Nanobody substitutions against a Bacteroidales NGN domain-containing protein

A proline in a surface loop, with a tyrosine and an arginine close by in the chain, marks this site on an NGN domain-containing protein from Bacteroidales. The binder is a nanobody. All structures and changes in binding described here are computed, and none has been checked by experiment.

Target sequence: MKLKEERAIQSEKLSWYAVYTAPRAEKKVSERFSDVGIEHYLALQKVKRRWSDRIKEVLIPVVNGYIFVHIQDKDFEKVTKIYGAIAFVREGGRPVAIPDCQIENLRLMVEGADEPIEFSVEDFARGESVTITKGPLTGMMGELVEVKGKHKVLIRLERFGSAITTVPVSFIEKVL

Starting nanobody: EVQLVESGGGLVQAGGSLRLSCVASGITISGDQMAWYRQPPGNERDWVATILPFATLYADSVKGRFTVSRDNAKNTLYLQMNSLEPEDTATYYCWDSSEDIWGQGTLVTVSS

A model of the two together, with the target as the first chain:
């Protein structure tokens, strides 16, 4: 039973890809993906913004201008036929597959972070591999880095940059 | 106060070129999704071009003729428009994703 279902999933091989959207269309594109049965993830966080005259809460993408889709290679055209889905992120002329663990870690970070999530396109040196063992981010894997003298946990998103948040050091354990 | 201010519009003959600028104040545009839109007379506002940190995207009607770019140090977005056609006549607006804000627009008129 378990082997049959797992092998069926492997034989259809789904991978995560990033899709550029038309600006201000992310939520509508997400709804259209849902309507046609395309599995996808739009990572949004609530943040406070400082305007010149006040502080306002807004809902912004963690990774600007993208929706992630979980599809078979044969479905690339199905995705780009959706109104507002502009193009896949490519490298060397081919859509870039994103490791499943990176999407799962991003989902965990977005759902569980108590601190703002910073997204950086900076090329961070490899930090020590860690896992979070306490608090709402339990089970997340990432890298321990220092940013402006503070310890933070970073998850990499292939070809896009890194999502970074603050986690108490006592919640963190090394991974060999 | 958050503002986007477009400039560089004007009257130009078909086949000519213009460069539009959009200067941001009150926000930092680095890392933002930004875009140019245009509104032809009597019509709805249409998407023209988008810039992201490592990517640019264009509407089919302007591909190969228009180039979007950004100078983060000057907090400024640009649109280089080449091989202009009368159909490019519109008010051009700058947009920034972080606050979903628009500039006042700059008019481009392309004469045949």
């Amino acid at each position: 039973m378990k082997l049959k279902e797992e092998r069926a999933i492997q034989s259809e091989k789904l991978s995560w890809y990033a899709v550029y959207t038309a600006p201000r269309a992310e939520k509508k594109v997400s709804e259209r993906f849902s309507d046609v049965g395309i599995e996808h993830y739009l990572a949004l966080q609530k943040v406070k913004r400082r305007w010149s005259d006040r502080i306002k809460e807004v809902l912004i993408p963690v990774v600007n201008g993208y929706i992630f889709v979980h599809i078979q290679d044969k479905d690339f055209e199905k995705v780009t036929k959706i109104y507002g889905a502009i193009a896949f992120v490519r490298e060397g002329g081919r859509p870039v597959a994103i490791p499943d663990c990176q999407i799962e870690n991003l989902r965990l970070m977005v759902e569980g972070a108590d601190e703002p999530i910073e997204f950086s396109v900076e090329d961070f040196a490899r930090g020590e591999s860690v896992t979070i063992t306490k608090g709402p981010l339990t089970g997340m894997m990432g890298e321990l880095v220092e940013v402006k003298g503070k310890h933070k946990v970073l998850i990499r998103l292939e070809r896009f940059g890194s999502a970074i948040t603050t986690v108490p050091v006592s919640f963190i354990e090394k991974v060999l | 106060e958050v503002q986007l201010v477009e400039s560089g519009g004007g009257l130009v003959q078909a086949g000519g070129s213009l460069r539009l600028s959009c200067v941001a104040s009150g926000i930092t545009i680095s890392g933002d999704q930004m875009a140019w839109y245009r509104q032809p007379p009597g019509n709805e506002r249409d998407w023209v071009a988008t810039i992201l940190p490592f990517a640019t995207l264009y509407a089919d009607s302007v591909k190969g003729r228009f180039t979007v770019s950004r100078d983060n140090a000057k907090n400024t977005l640009y649109l280089q428009m080449n091989s202009l056609e009368p159909e490019d006549t519109a008010t051009y607006y700058c947009w920034d994703s972080s606050e979903d804000i628009w500039g006042q627009g700059t008019l481009v008129t392309v004469s045949s």

Numbering runs sequentially along each chain, without an antibody scheme. In the starting model, the nanobody's Gln33, Ala35, Tyr37, Trp47, Thr50 and Trp95 gather around target Pro23. Its CDR2 loop lies against target Tyr20 and Val121, while Trp95, Asp100 and Trp102 meet target Arg24. Each step makes substitutions in the baseline, the best design up to that point, and is compared with it.

Step 1, L52I in CDR2, is predicted to bind more weakly. Leu52 rests against target Tyr20, and with isoleucine the complex has no reliable model. The two side chains are the same size, but isoleucine branches next to the backbone, so shape probably matters here as well as hydrophobicity. Leucine stays.

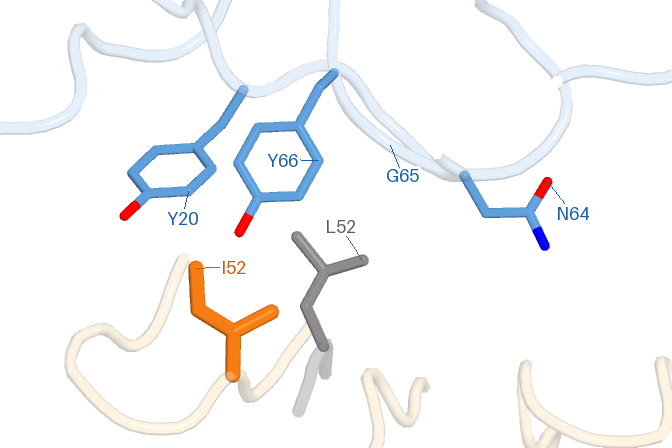
L52I beside target Tyr20, Asn64, Gly65 and Tyr66, with the old side chain gray, the new one orange and target residues blue. Dashes in these pictures mark polar contacts in a single prediction; only those that persist from model to model count as bonds in the text.

Step 2 introduces S98R in CDR3, and predicted binding is about the same. Ser98 only grazes target Arg49, whereas Arg98 forms a backbone hydrogen bond with it. A bond of that kind need not depend on arginine's long, charged side chain, and it brings no clear benefit. The baseline keeps serine.

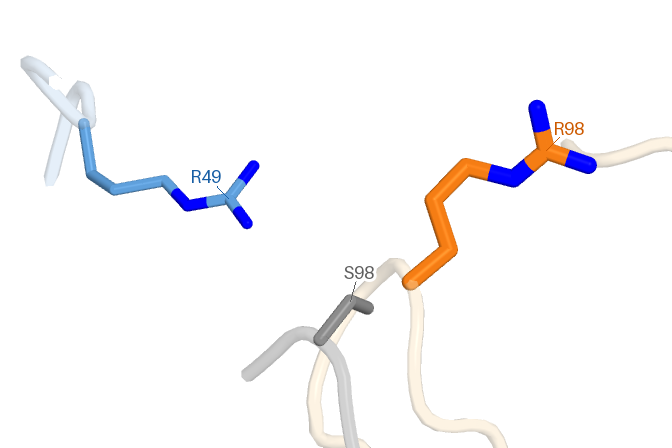
S98R with target Arg49.

With Q33E in CDR1, step 3 ranks lower and is dropped. Gln33 lies against target Pro23, but the glutamate variant cannot be placed with confidence. Glutamate keeps the shape of glutamine while replacing a neutral amide with a negative charge, which may be costly beside a nonpolar ring and near target Glu26.

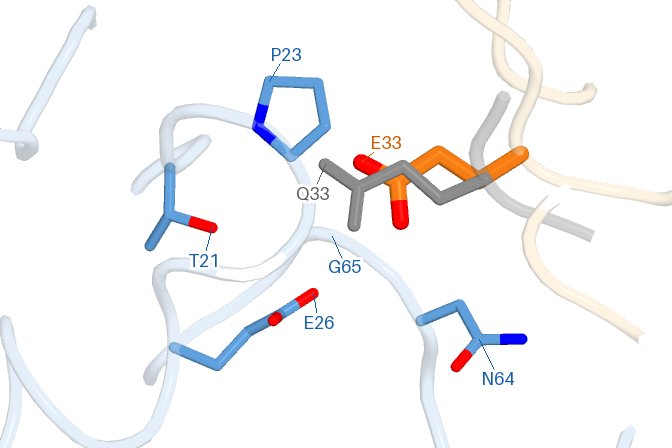
Q33E with target Thr21, Pro23, Glu26, Asn64 and Gly65.

Step 4 combines F54R in CDR2 with S97A in CDR3 and is predicted to bind more tightly. Phe54 packs against target Val121, and Arg54 instead hydrogen-bonds to that residue's backbone, a natural partner for a long side chain ending in donors. Ser97 has no consistent contact, while Ala97 lightly touches target Asn64. The nanobody's Tyr37 also gains packing against Pro23. Either substitution or both could account for the gain, and both enter the baseline.

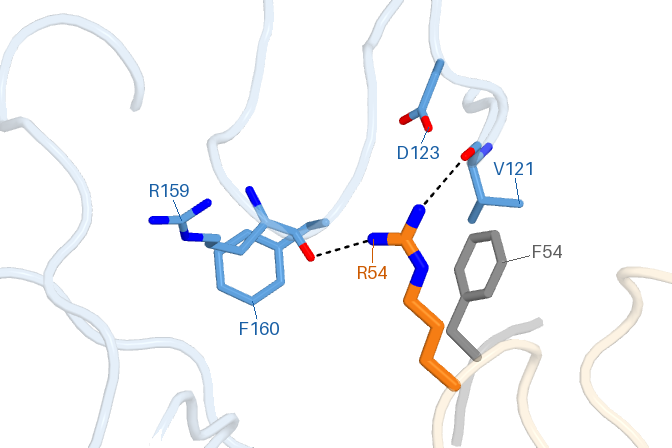
F54R with target Val121, Asp123, Arg159 and Phe160.

W95R, in step 5, makes predicted binding much weaker and is set aside. Trp95 in CDR3 lies against both Pro23 and Arg24 of the target, and with arginine there no dependable binding mode emerges. A broad aromatic ring suits both a proline ring and an arginine side chain. The substitution removes that surface and probably sets like charges close together.

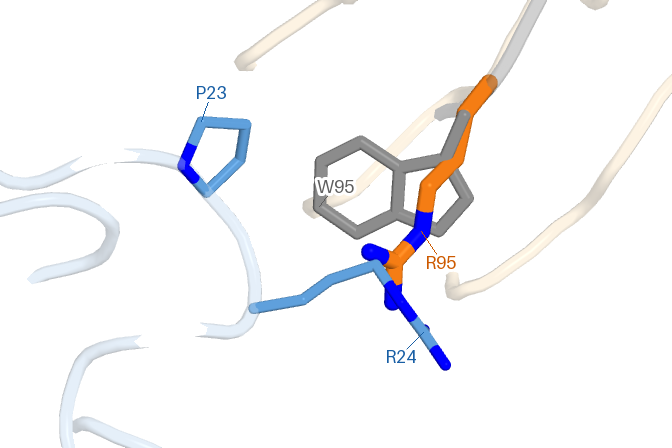
W95R with target Pro23 and Arg24, the variant laid onto the earlier design's pose.

In step 6, L57F in CDR2 ranks far lower. Leu57 contacts target Tyr20, and the phenylalanine variant has no trustworthy placement. Although aromatic rings often pair well, this space may be too tight for anything larger and stiffer than leucine, which remains in the baseline.

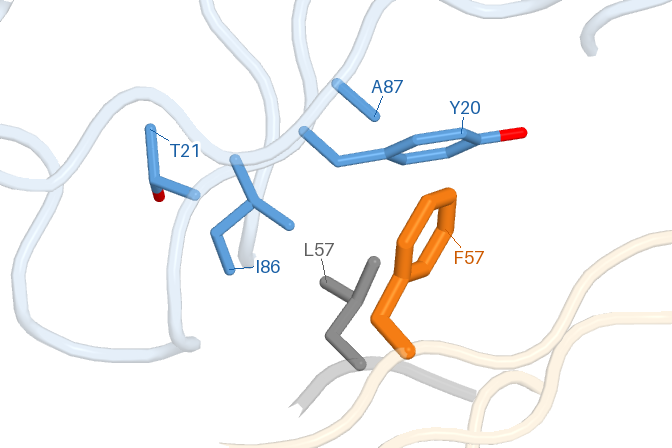
L57F with target Tyr20, Thr21, Ile86 and Ala87.

Step 7 makes Y58A in CDR2, and predicted binding is much stronger. Neither tyrosine nor alanine holds a steady contact with the target, so contacts at this position do not explain the result. Elsewhere, the nanobody's Leu52 gains packing against target Tyr66, and Ala97 settles against target Asn64. Removing the large ring may let the nanobody seat itself a little differently. Y58A is carried forward.

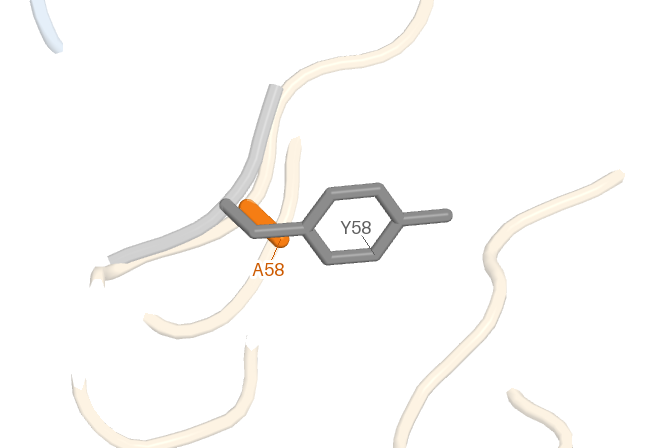
Y58A, with no target residue close enough to be drawn.

The P53F variant of step 8 is predicted to bind far more weakly. Pro53 in CDR2 sits against target Val121, and with phenylalanine the docking becomes uncertain. Proline offers a compact nonpolar surface and also restrains the backbone, so the cause could be lost loop shape, added bulk or both. Proline is retained.

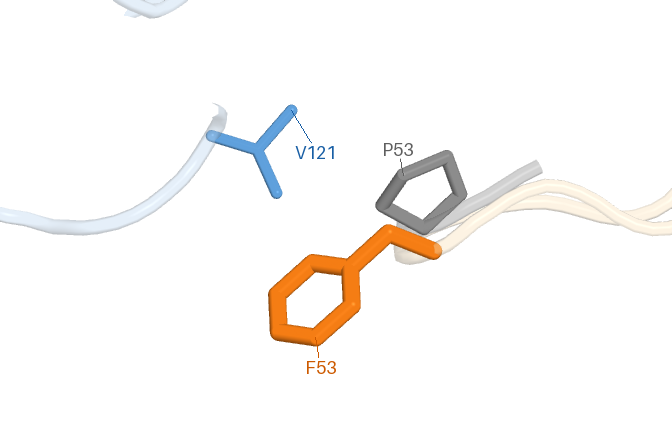
P53F with target Val121.

Step 9, D100G in CDR3, ranks lower. Asp100 forms a salt bridge with target Arg24, while Gly100 merely brushes target Arg49. Losing a negative charge that complements this basic patch is the likely cause, though glycine may also loosen the loop. The baseline keeps aspartate.

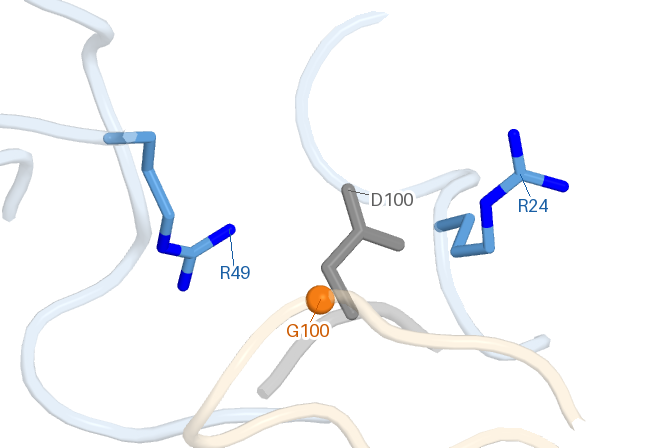
D100G with target Arg24 and Arg49.

S98T in step 10 leaves predicted binding essentially unchanged. The faint contact of Ser98 with target Arg49 becomes a backbone hydrogen bond, as it does with arginine. Two very different side chains thus give the same bond with no clear gain, which suggests that this position is loosely constrained. Threonine is not adopted.

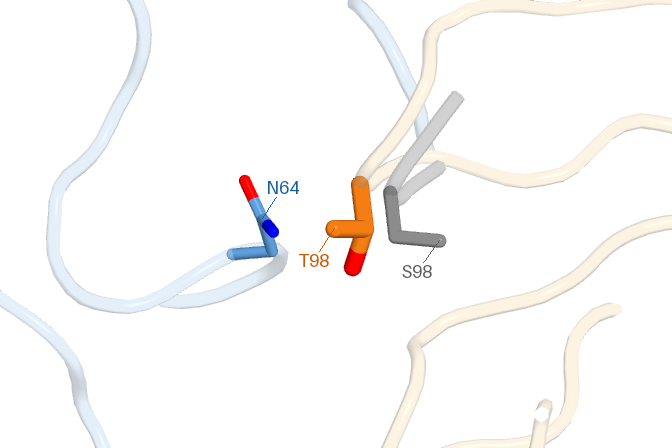
S98T with target Asn64.

Step 11 pairs P53A with W95F and ranks much lower. The baseline's Pro53 contacts target Val121, and its Trp95 contacts Pro23 and Arg24, but the double variant yields no reliable complex. Alanine gives up proline's rigidity, and phenylalanine offers a smaller aromatic face than tryptophan. The loss cannot be assigned to either alone, and neither is kept.

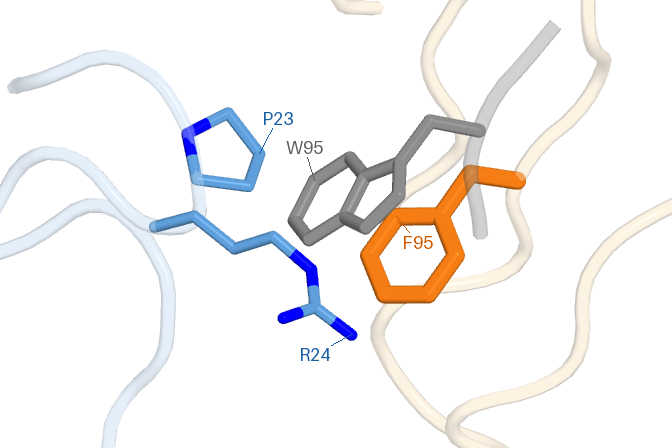
W95F with target Pro23 and Arg24.

Predicted binding is weaker with S98D in step 12. In place of serine's light touch on target Arg49, Asp98 hydrogen-bonds to target Asn64. Since arginine and threonine are tolerated, size is an unlikely explanation. The carboxylate may be costly to desolvate or may sit poorly among the acidic residues already in CDR3, but the contacts do not settle this. Serine stays.

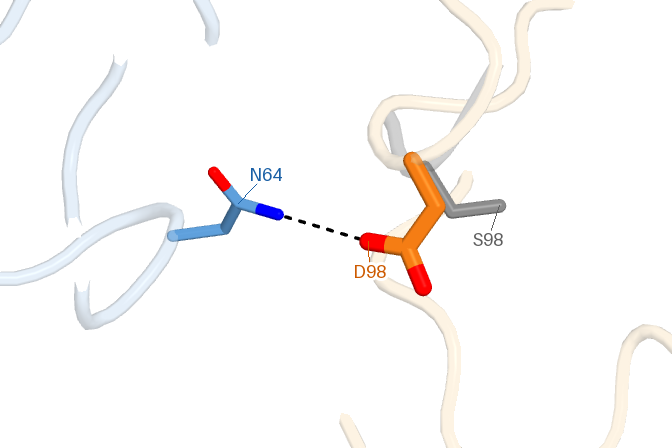
S98D with target Asn64.

Step 13 tests T50W in CDR2, which is predicted to bind much more weakly and is discarded. Thr50 lies directly against target Pro23, and the tryptophan variant has no convincing fit. Several nanobody side chains already surround that proline, so there is probably no room for an indole ring.

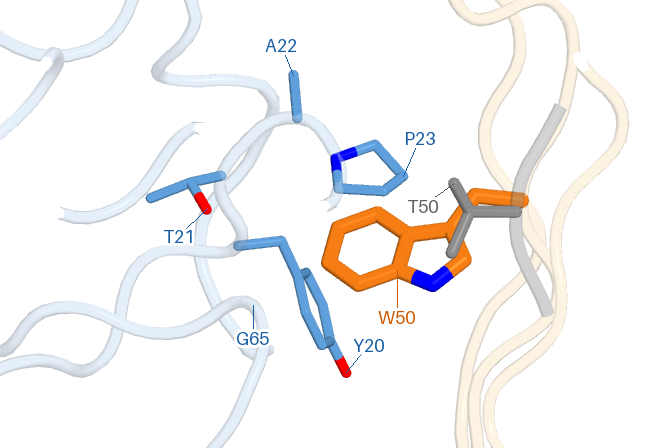
T50W with target Tyr20, Thr21, Ala22, Pro23 and Gly65.

For A55M in step 14, predicted binding is far weaker. Ala55 in CDR2 touches target Tyr20 with its methyl group, and with methionine the nanobody's position is uncertain. Both residues are nonpolar, so the extra length is the likely problem, perhaps holding the loop away from the tyrosine. Alanine remains.

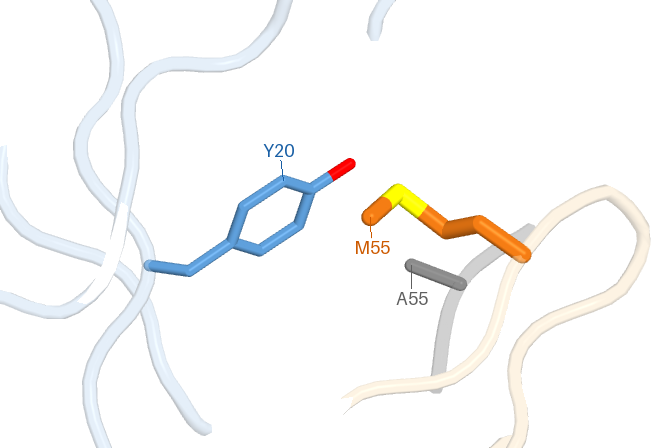
A55M with target Tyr20.

Step 15, Q33N, ranks far lower. In this baseline Gln33 packs against both Pro23 and Asn64 of the target, while the asparagine variant cannot be modelled dependably. Asparagine keeps the amide but is one carbon shorter. Together with Q33E, this suggests that the position needs both the reach and the neutral end group of glutamine, which is kept.

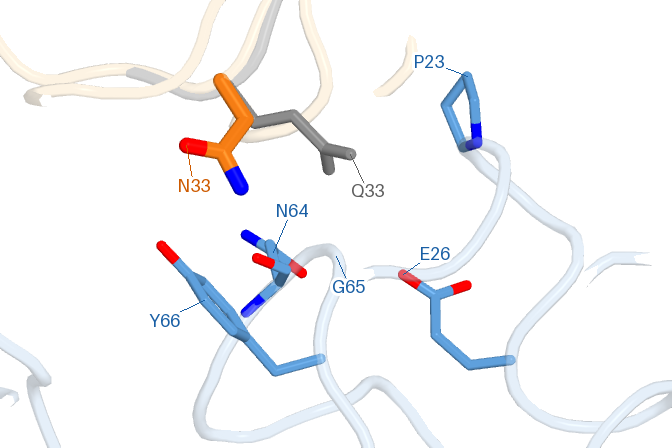
Q33N with target Pro23, Glu26, Asn64, Gly65 and Tyr66, the variant laid onto the earlier design's pose.

With T50A, step 16 is predicted to bind more tightly. Ala50 packs against target Pro23 just as threonine does, and the nanobody's Leu52 gains contact with target Gly65. The smaller side chain may let the surfaces close up while removing a hydroxyl from a nonpolar contact, a reading that also fits T50W. This variant becomes the baseline.

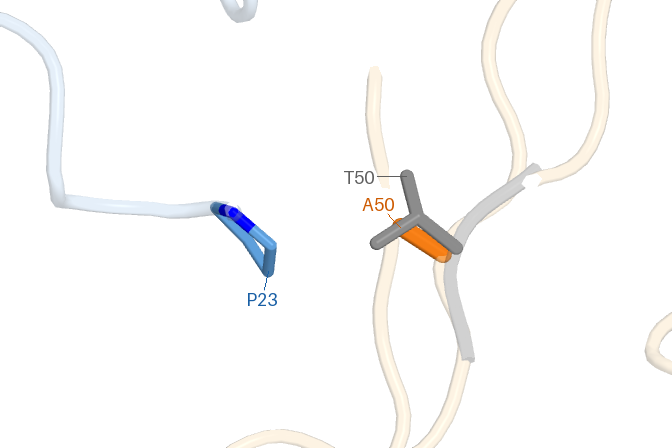
T50A with target Pro23.

The best design overall carries T50A, F54R, Y58A and S97A. It ranks far higher than the starting nanobody, and its interface is modelled with confidence.

Final nanobody: EVQLVESGGGLVQAGGSLRLSCVASGITISGDQMAWYRQPPGNERDWVAAILPRATLAADSVKGRFTVSRDNAKNTLYLQMNSLEPEDTATYYCWDASEDIWGQGTLVTVSS

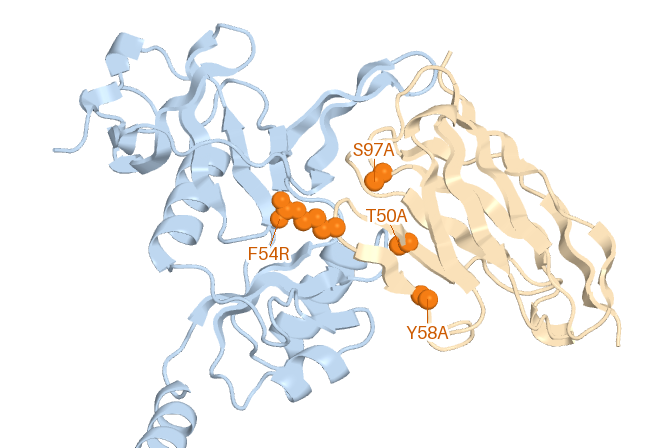
The whole final complex, with the target pale blue, the nanobody pale orange and side chains that differ from the start shown as orange spheres.

The predictions favor a close-fitting pocket around target Pro23. In the final model, the nanobody lines it with Gln33, Ala35, Tyr37, Trp47, Ala50 and Trp95, and Tyr37 also hydrogen-bonds to the proline's backbone. Position 50 does best small and nonpolar, position 33 with glutamine, and position 95 with tryptophan. Target Arg24 is met by the aromatic rings of Tyr37, Trp95 and Trp102 and by the negative charge of Asp100, which also forms a salt bridge with target Arg49.

Against target Tyr20, the predictions favor leucines at nanobody positions 52 and 57 and alanine at 55, with Pro53 beside target Val121. Arg54 hydrogen-bonds to the backbone of target Val121 and Arg159, and Ala97 rests on target Asn64, though these two are supported only as a pair. Alanine is strongly preferred to tyrosine at 58 despite making no steady contact, and position 98 accepts serine, threonine or arginine.

The changes to avoid, by the same predictions, are added bulk at nanobody positions 50, 53, 55 and 57, isoleucine at 52, a shorter or acidic side chain at 33, a positive charge at 95, aspartate at 98 and loss of the acid at 100.